The starting design was a nanobody of 118 residues, lying with its framework, CDR2 and CDR3 against the loops and a helical stretch of an SRPBCC family protein from Rhabdothermincola. Both the structures and the effects on binding came from computation, with nothing measured in an experiment.

The target sequence was: MASIRYHARIDRSPDEVWALVSDAGGLEAWFPGVDACTFDGEVRTVSTMGIEIEERVVLSDPDLRRFQYTIVGGPMVPEHHLATVDVLEDGDGSLLVYACDVRPDDVVALLAPVYESATRAVKDHLEGTSG

The nanobody began as: QVQLQESGGGLVQAGGSLRLSCAGSGRNLEELDNAWFRQAPGKEREFVSSIDPDDGTTVYRDSVKGRFTIARDNAANAVYLQMNSLKPEDTAVYYCAAIDLDEMIAYWGQGTQVTVSS

Here is the predicted structure of the unmutated complex.
Amino acid sequence: MASIRYHARIDRSPDEVWALVSDAGGLEAWFPGVDACTFDGEVRTVSTMGIEIEERVVLSDPDLRRFQYTIVGGPMVPEHHLATVDVLEDGDGSLLVYACDVRPDDVVALLAPVYESATRAVKDHLEGTSG
Amino acid sequence: QVQLQESGGGLVQAGGSLRLSCAGSGRNLEELDNAWFRQAPGKEREFVSSIDPDDGTTVYRDSVKGRFTIARDNAANAVYLQMNSLKPEDTAVYYCAAIDLDEMIAYWGQGTQVTVSS
């Protein structure tokens, strides 16, 4: 089991950040490399870089501002995968925490650059628009 | 822009070996994440192996671990997949991919057929 975590300070309210990351079908708006995303209320189908990945939303808790999902389909389905996105208050802005637990451990080499890029992309998207 | 051309596929008996090659042009493959995927008839394309551009870390699909080895030859601008102890379930079209994770862009080859007879 490998565990990775990235975080960024975002100069936007927690509700603004939460609205973006909790929109399960809205990845095309901010997630780098996503060409299309559909969400059926349980599973999102993400088209990216010539492949399709299916992800089940495990938790969307607006009180905690915690969003969790797991890979359930595509060219590689890890033995275990859980991504956790937390939005925390940080003064007049937010701290975004994007974490992943994965098995087998060597899969982390494929996933870490994606989550680092996604963490930065949330910040860039929100701070680059009039919110 | 990267162009990729796979070669080395063919027909082989179970237990045999093949070495696939992926020749790159347009950019140095050593700057990119390099991967092999495969697709059997009627099935989804699946990940086989990858090699990291920075530290050379390799990842393998569980079903090929210990039998397949990915390697990169930077002087030849090529990536290889050595396939040993081949099984009929390894029969597929094998695709080379080069992935720019900074830009989130993937370049794909046209594929090479591997057929493993029992």
């Amino acid at each position: 089991m490998a565990s990775i975590r990235y975080h960024a300070r975002i100069d936007r309210s927690p509700d603004e950040v939460w609205a973006l990351v909790s929109d399960a079908g809205g990845l095309e708006a901010w997630f780098p490399g996503v060409d299309a995303c559909t969400f059926d209320g349980e599973v999102r189908t993400v088209s990216t870089m010539g492949i399709e990945i299916e992800e089940r939303v495990v938790l969307s808790d607006p009180d905690l501002r915690r969003f969790q999902y797991t890979i359930v389909g595509g060219p590689m389905v890890p033995e275990h995968h859980l991504a956790t996105v937390d939005v925390l208050e940080d003064g007049d802005g937010s701290l975004l925490v994007y974490a992943c637990d994965v098995r087998p451990d060597d899969v982390v080499a494929l996933l870490a650059p994606v989550y680092e890029s996604a963490t930065r992309a949330v910040k860039d998207h929100l701070e680059g628009t009039s919110g | 822009q990267v162009q990729l051309q796979e070669s080395g596929g063919g027909l082989v008996q179970a237990g045999g070996s093949l070495r696939l090659s992926c020749a790159g042009s347009g950019r140095n493959l050593e700057e990119l994440d390099n991967a092999w995927f495969r697709q059997a008839p009627g099935k989804e394309r699946e990940f086989v192996s990858s090699i990291d551009p920075d530290d050379g870390t390799t990842v393998y699909r569980d079903s090929v671990k210990g039998r397949f080895t990915i390697a990169r030859d930077n002087a030849a601008n090529a990536v290889y997949l050595q396939m040993n102890s081949l099984k009929p379930e390894d029969t597929a079209v094998y695709y080379c991919a080069a992935i720019d994770l900074d830009e989130m862009i993937a370049y794909w080859g046209q594929g090479t057929q591997v057929t493993v007879s029992s």

Numbering ran sequentially along each chain, without an antibody scheme, and every mutation was in the binder. In its framework, Phe37 rested on target Pro75, while Phe47 made a backbone hydrogen bond to that proline and lay against target Met76 and Leu110. Binder Trp108 hydrogen-bonded to the backbone of target Met49 and touched Ile51, and binder Lys65 formed a salt bridge with target Asp106. From CDR2, Val59 covered target Asp106 and Leu110. From CDR3, Leu101 met target Pro113, Met104 lay among target Pro32, Met49 and Val114, and Ala106 sat against target Met49. This design was the first parent sequence.

In the first round, p.Ser50Asp and p.Val59Pro in CDR2 made predicted binding far weaker. No reliable pose emerged. Ser50 had grazed target Leu110 and Val59 had covered it, so a charge beside that hydrophobic residue, or a proline constraining the backbone, could have been responsible.

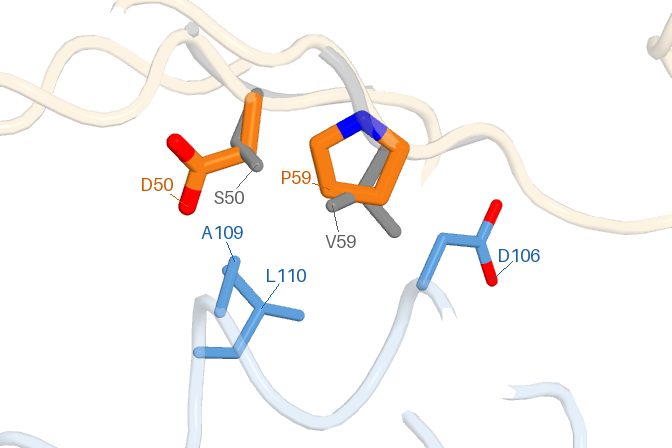
Mutations p.Ser50Asp and p.Val59Pro, laid onto the parent's pose near target Asp106, Ala109 and Leu110, with old side chains gray, new ones orange and target residues blue. In every panel, a dashed line is a polar contact in that particular model; some don't hold up in repeat predictions, and the text doesn't count them.

With p.Thr57Ile in CDR2 and p.Leu101Gly in CDR3, computed binding went down. Ile57 lost the threonine's faint contact with target Ala109. Glycine, having no side chain, gave up the leucine's contact with target Pro113 and only brushed Ser117, which seemed the likelier cost.

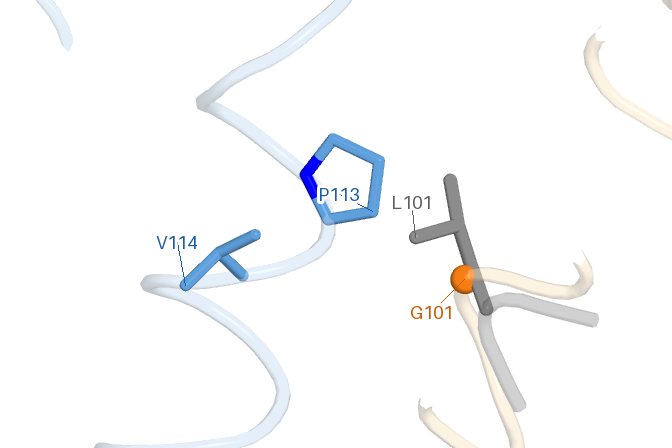
Mutation p.Leu101Gly beside target Pro113 and Val114.

The pair p.Val59Ile and p.Ile105Val left predicted affinity essentially unchanged. Ile59 covered target Asp106 and Leu110 as valine had, and CDR3 position 105 still only skimmed target Met49. Exchanging these similar branched side chains seemed to matter little.

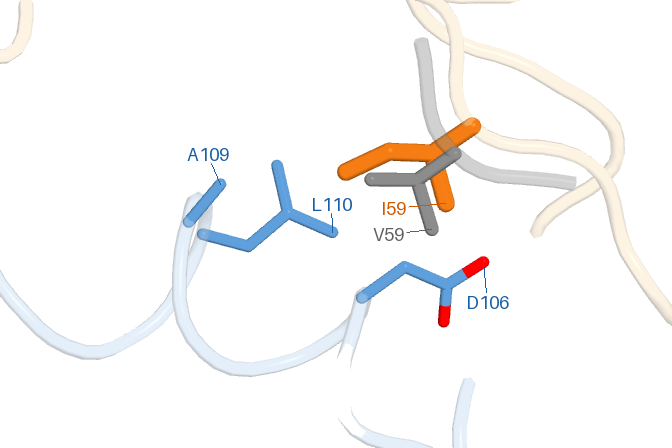
Mutation p.Val59Ile with target Asp106, Ala109 and Leu110.

Next came p.Leu32Phe in CDR1 and p.Thr57Ser, and predicted affinity was much higher. Neither new residue touched the target consistently, and position 57 lost its light touch on target Ala109. The gains appeared in CDR3, where Leu101 now also reached target Leu110 and Val114, and the backbone of Asp102 hydrogen-bonded to target Ser117. The loop may have settled differently, though neither mutation could be credited alone. This variant became the parent sequence.

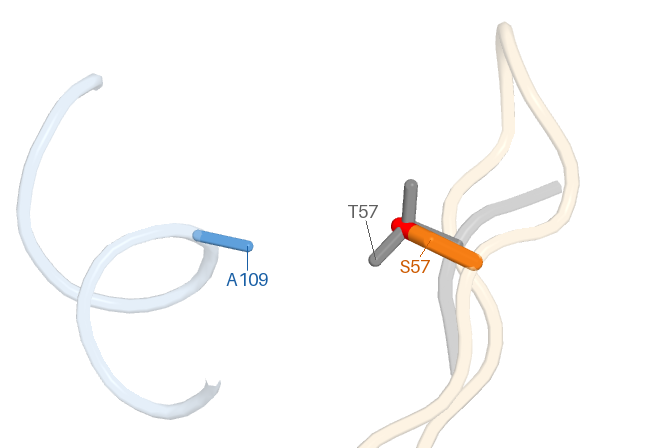
Mutation p.Thr57Ser near target Ala109.

Combining p.Ile105Trp with p.Ala106Ser was predicted to impair binding severely. The complex could not be modelled with confidence. Both original residues had bordered target Met49, alanine the more closely, so added bulk or a polar hydroxyl may have suited that nonpolar side chain poorly.

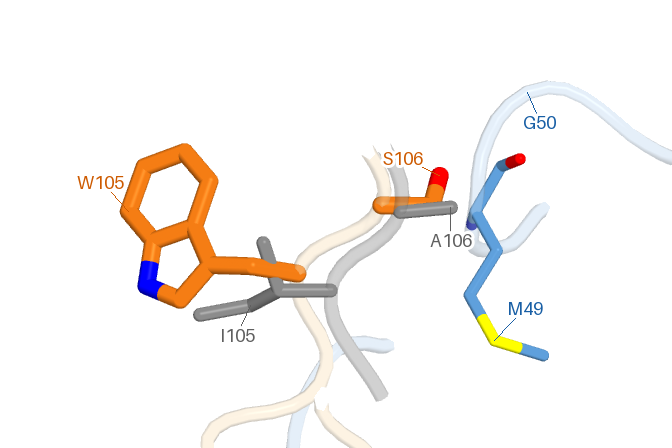
Mutations p.Ile105Trp and p.Ala106Ser, laid onto the parent's pose by target Met49 and Gly50.

A variant carrying p.Asp33Tyr in CDR1 and p.Ile105Tyr ranked far lower. Its placement was also uncertain. Binder Asp33 had only brushed target Leu110, and Ile105 target Met49. A second failure with an aromatic at 105 suggested that rings fitted badly there, although each came with another mutation.

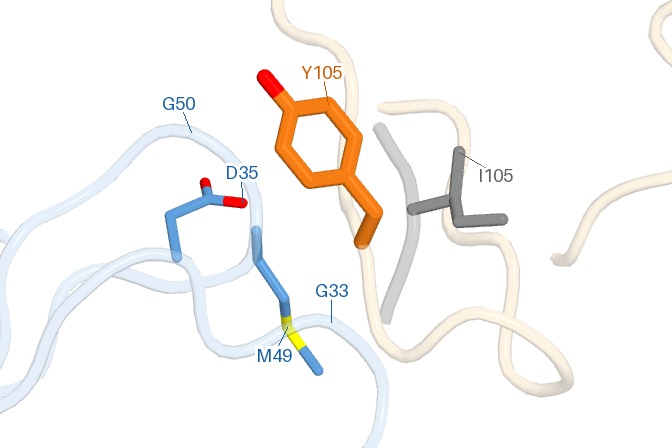
Mutation p.Ile105Tyr near target Gly33, Asp35, Met49 and Gly50.

Computed binding went down sharply with p.Glu103Leu and p.Met104Ile in CDR3. Position 103 remained peripheral, near target Gly33. In the parent sequence, Met104 reached target Phe31, Pro32, Thr48, Met49 and Val114; isoleucine added Gly33 but missed Phe31 and Thr48. Binder Leu101 also lost target Val114. A shorter, branched side chain probably could not follow this surface as flexible methionine did.

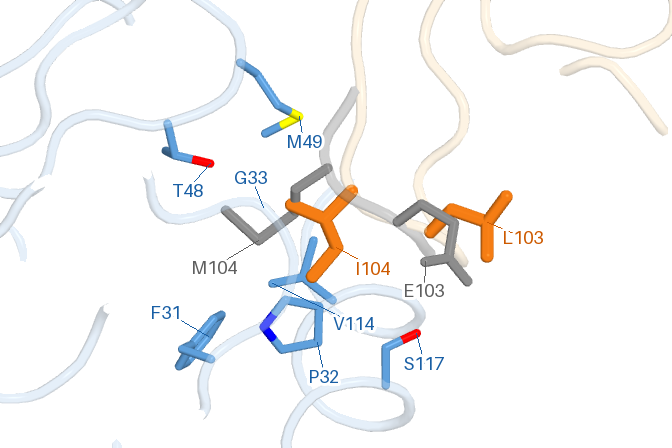
Mutations p.Glu103Leu and p.Met104Ile among target Phe31, Pro32, Gly33, Thr48, Met49 and Val114.

Predicted binding was stronger after p.Asp33Thr and p.Asp102Ser. Binder Thr33 still grazed target Leu110, and Ser102 kept the backbone hydrogen bond to target Ser117, so these contacts did not explain the gain. Removing negative charges near an acidic target may have helped. Both mutations were carried into the new parent sequence.

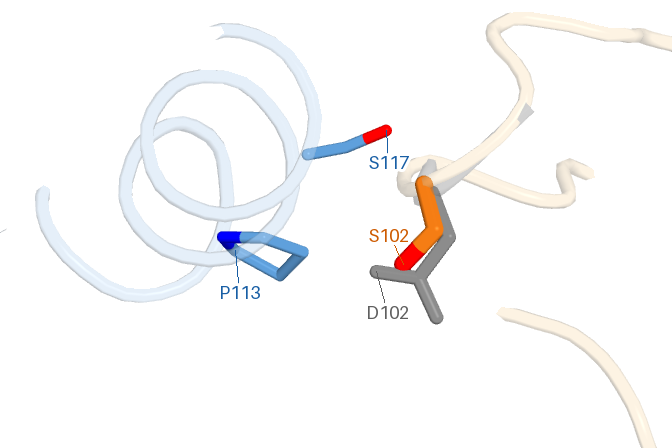
Mutation p.Asp102Ser beside target Pro113 and Ser117.

The round with p.Met104Ser and p.Ala106Trp gave much lower predicted affinity. There was no dependable pose to inspect. Serine was presumably too short to replace methionine, which had spanned target Phe31, Pro32, Gly33, Thr48, Met49 and Val114, and tryptophan may have crowded target Met49 where alanine had fitted.

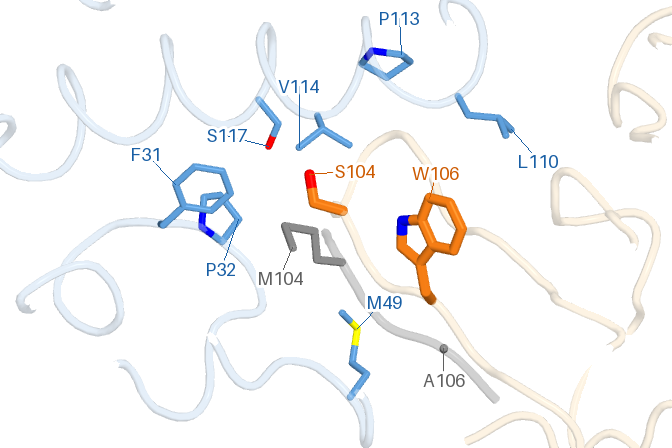
Mutations p.Met104Ser and p.Ala106Trp with target Phe31, Pro32, Met49 and Val114.

Introducing p.Ile99Leu and p.Ser102Lys into CDR3 left the ranking about where it was. Position 99 lost its marginal contact with target Met49. Lys102 kept the backbone bond to target Ser117 and added contact with Pro113, while the salt bridge from binder Lys65 to target Asp106 disappeared. Gains and losses may have cancelled, and the parent sequence stayed.

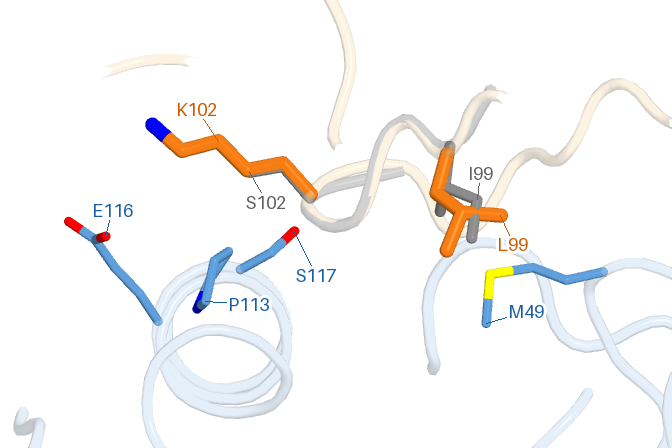
Mutations p.Ile99Leu and p.Ser102Lys near target Met49, Pro113, Glu116 and Ser117.

For p.Val59Trp with p.Ile105Met, predicted binding was far weaker. Trp59 lay against target Met76, Asp106 and Val107, and even hydrogen-bonded to Asp106, but it no longer covered Leu110. Met105 skimmed target Met49 as before. Valine and isoleucine at 59 had both held target Leu110, suggesting that this contact mattered more than the new ones.

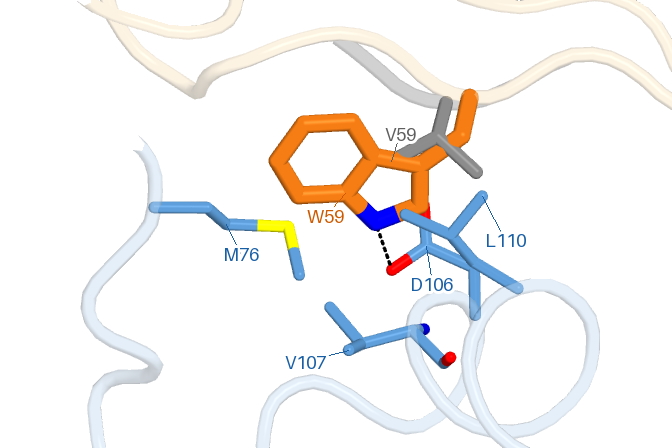
Mutation p.Val59Trp among target Met76, Asp106, Val107 and Leu110.

Together, p.Leu101Val and p.Ser102Tyr were predicted to impair binding. The shorter valine kept target Pro113 but fell short of Leu110 and Val114, and binder Met104 lost target Gly33. Tyr102 retained the backbone bond to target Ser117 and gained contact with Pro113, apparently without compensating. As with glycine, shortening position 101 accompanied a decline.

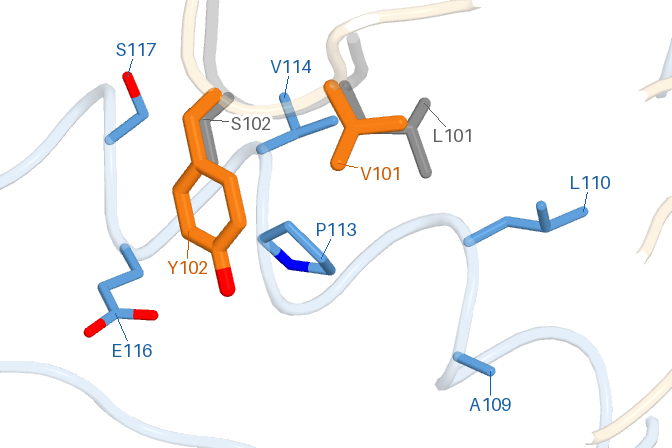
Mutations p.Leu101Val and p.Ser102Tyr along target Leu110, Pro113, Val114 and Ser117.

Pairing p.Ser102Gln with p.Ala106Trp sent computed binding steeply down. No convincing pose was found. Position 102 had held target Ser117 through its backbone with quite different side chains, so suspicion fell on tryptophan displacing alanine beside target Met49, a mutation shared with an earlier failure.

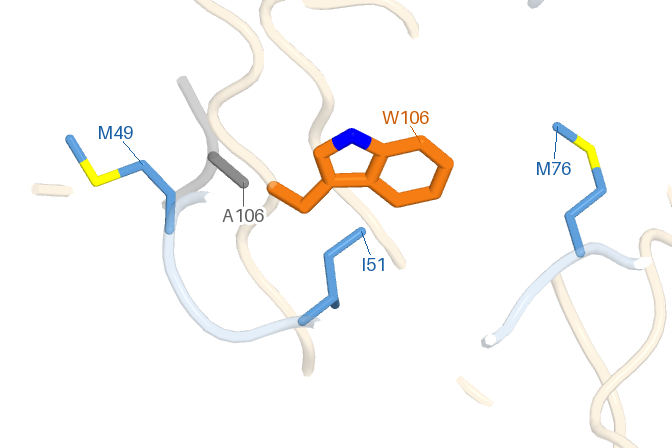
Mutation p.Ala106Trp near target Met49, Ile51 and Met76.

Predicted affinity hardly moved with p.Asn28Ser in CDR1 and p.Ile105Lys. Position 28 made no lasting target contact either way, and Lys105 only grazed target Met49, as isoleucine had, although binder Met104 lost target Pro32. Tolerance of a charge suggested that position 105 was fairly exposed. The parent sequence was retained.

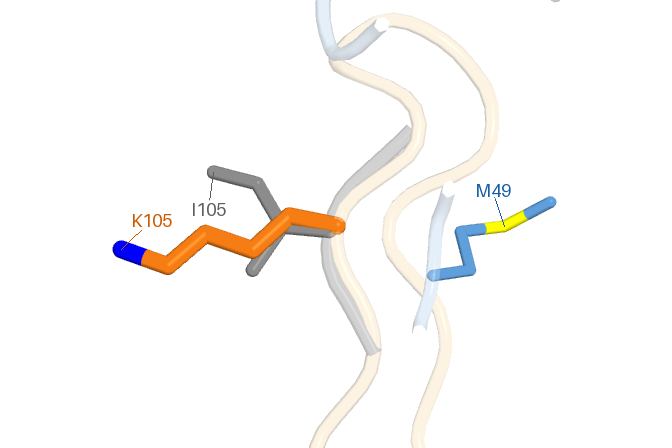
Mutation p.Ile105Lys beside target Met49.

The variant with p.Glu103Tyr and p.Met104Tyr ranked lower. Tyr103 lost the glutamate's slight contact with target Pro32 and Gly33. Tyr104 kept those residues and hydrogen-bonded to target Ser117, but abandoned Phe31, Thr48, Met49 and Val114. The polar bond probably could not repay that lost nonpolar contact.

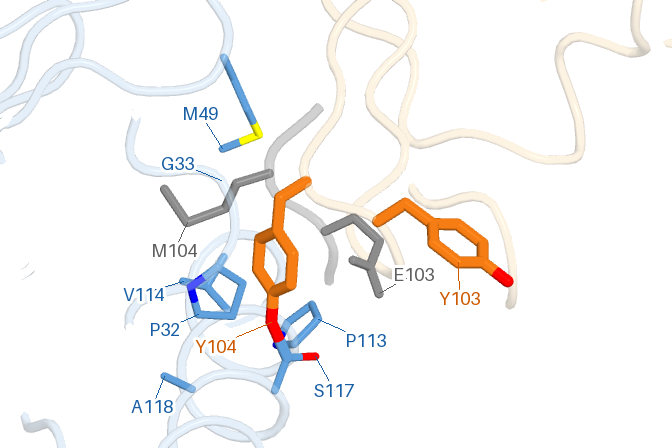
Mutations p.Glu103Tyr and p.Met104Tyr with target Pro32, Gly33, Met49, Val114 and Ser117.

Predicted binding was weaker with p.Thr58Tyr in CDR2 and p.Ala106Phe. Position 58 remained at the fringe of target Asp106. Binder Phe106 touched target Ile51 as well as Met49, but binder Met104 lost target Phe31 and Met49. The ring seemed to win its contact at its neighbor's expense.

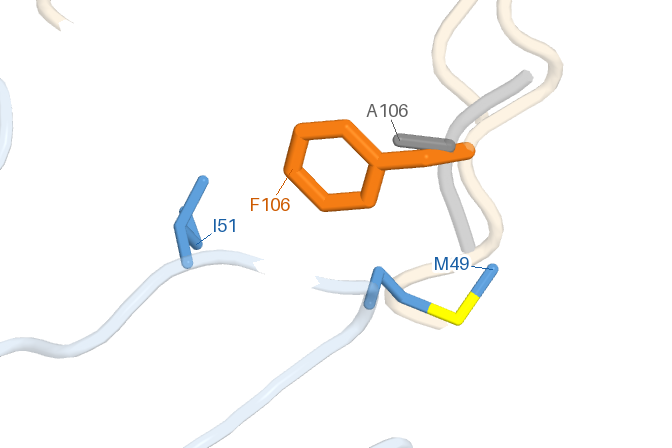
Mutation p.Ala106Phe against target Met49 and Ile51.

With p.Thr33Ser and p.Thr58Gly, predicted affinity was lower. Binder Ser33 and Gly58 still lightly touched target Leu110 and Asp106, respectively, but binder Lys65 lost its salt bridge. That bridge had vanished before without a net cost, so it was an incomplete explanation; glycine may also have loosened CDR2.

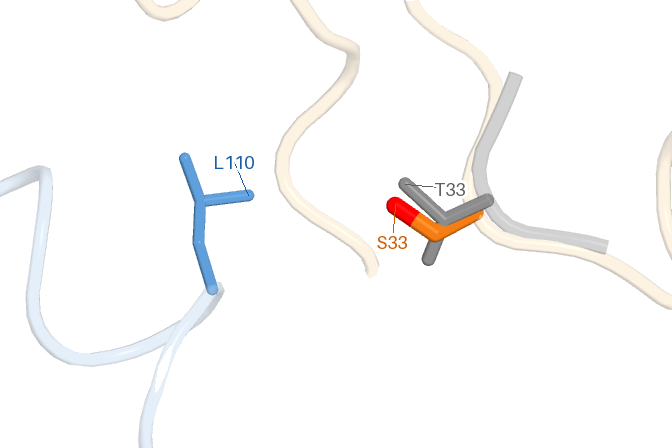
Mutation p.Thr33Ser near target Leu110.

The best design was therefore the parent sequence carrying p.Leu32Phe, p.Asp33Thr, p.Thr57Ser and p.Asp102Ser. It ranked far higher than the start and had a confidently predicted interface.

Its sequence was: QVQLQESGGGLVQAGGSLRLSCAGSGRNLEEFTNAWFRQAPGKEREFVSSIDPDDGSTVYRDSVKGRFTIARDNAANAVYLQMNSLKPEDTAVYYCAAIDLSEMIAYWGQGTQVTVSS

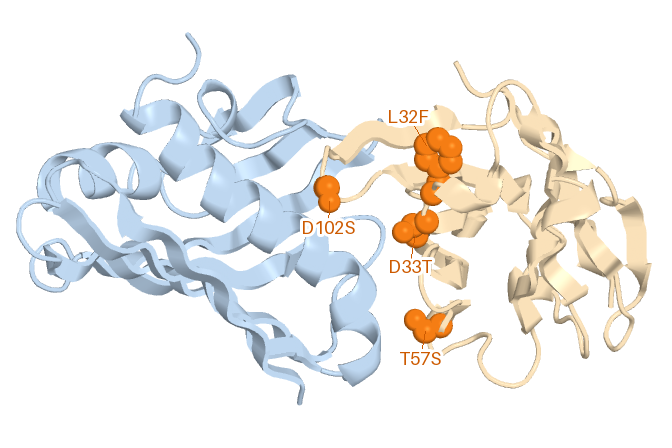
The final complex, with the target pale blue, the binder pale orange and side chains differing from the start as orange spheres.

The predictions favored a binder that covered the target's nonpolar patches with closely fitting side chains, although paired mutations left each position's role an inference. In CDR3, they favored a long, flexible methionine at 104 reaching target Phe31, Met49 and Val114, a leucine at 101 spanning target Leu110, Pro113 and Val114, and a small alanine at 106 against target Met49. Position 102 bonded to target Ser117 through its backbone and allowed some variety. In CDR2, valine or isoleucine at 59 suited target Leu110. Framework Phe37, Phe47, Lys65 and Trp108 completed the interface but were never varied. Away from the main contacts, the favored pairs were binder Phe32 with Ser57, and uncharged Thr33 with Ser102. The changes to avoid, on these predictions, were shortening 101, replacing Met104, and putting aromatic bulk at 59, 105 or 106, even where it brought a new contact.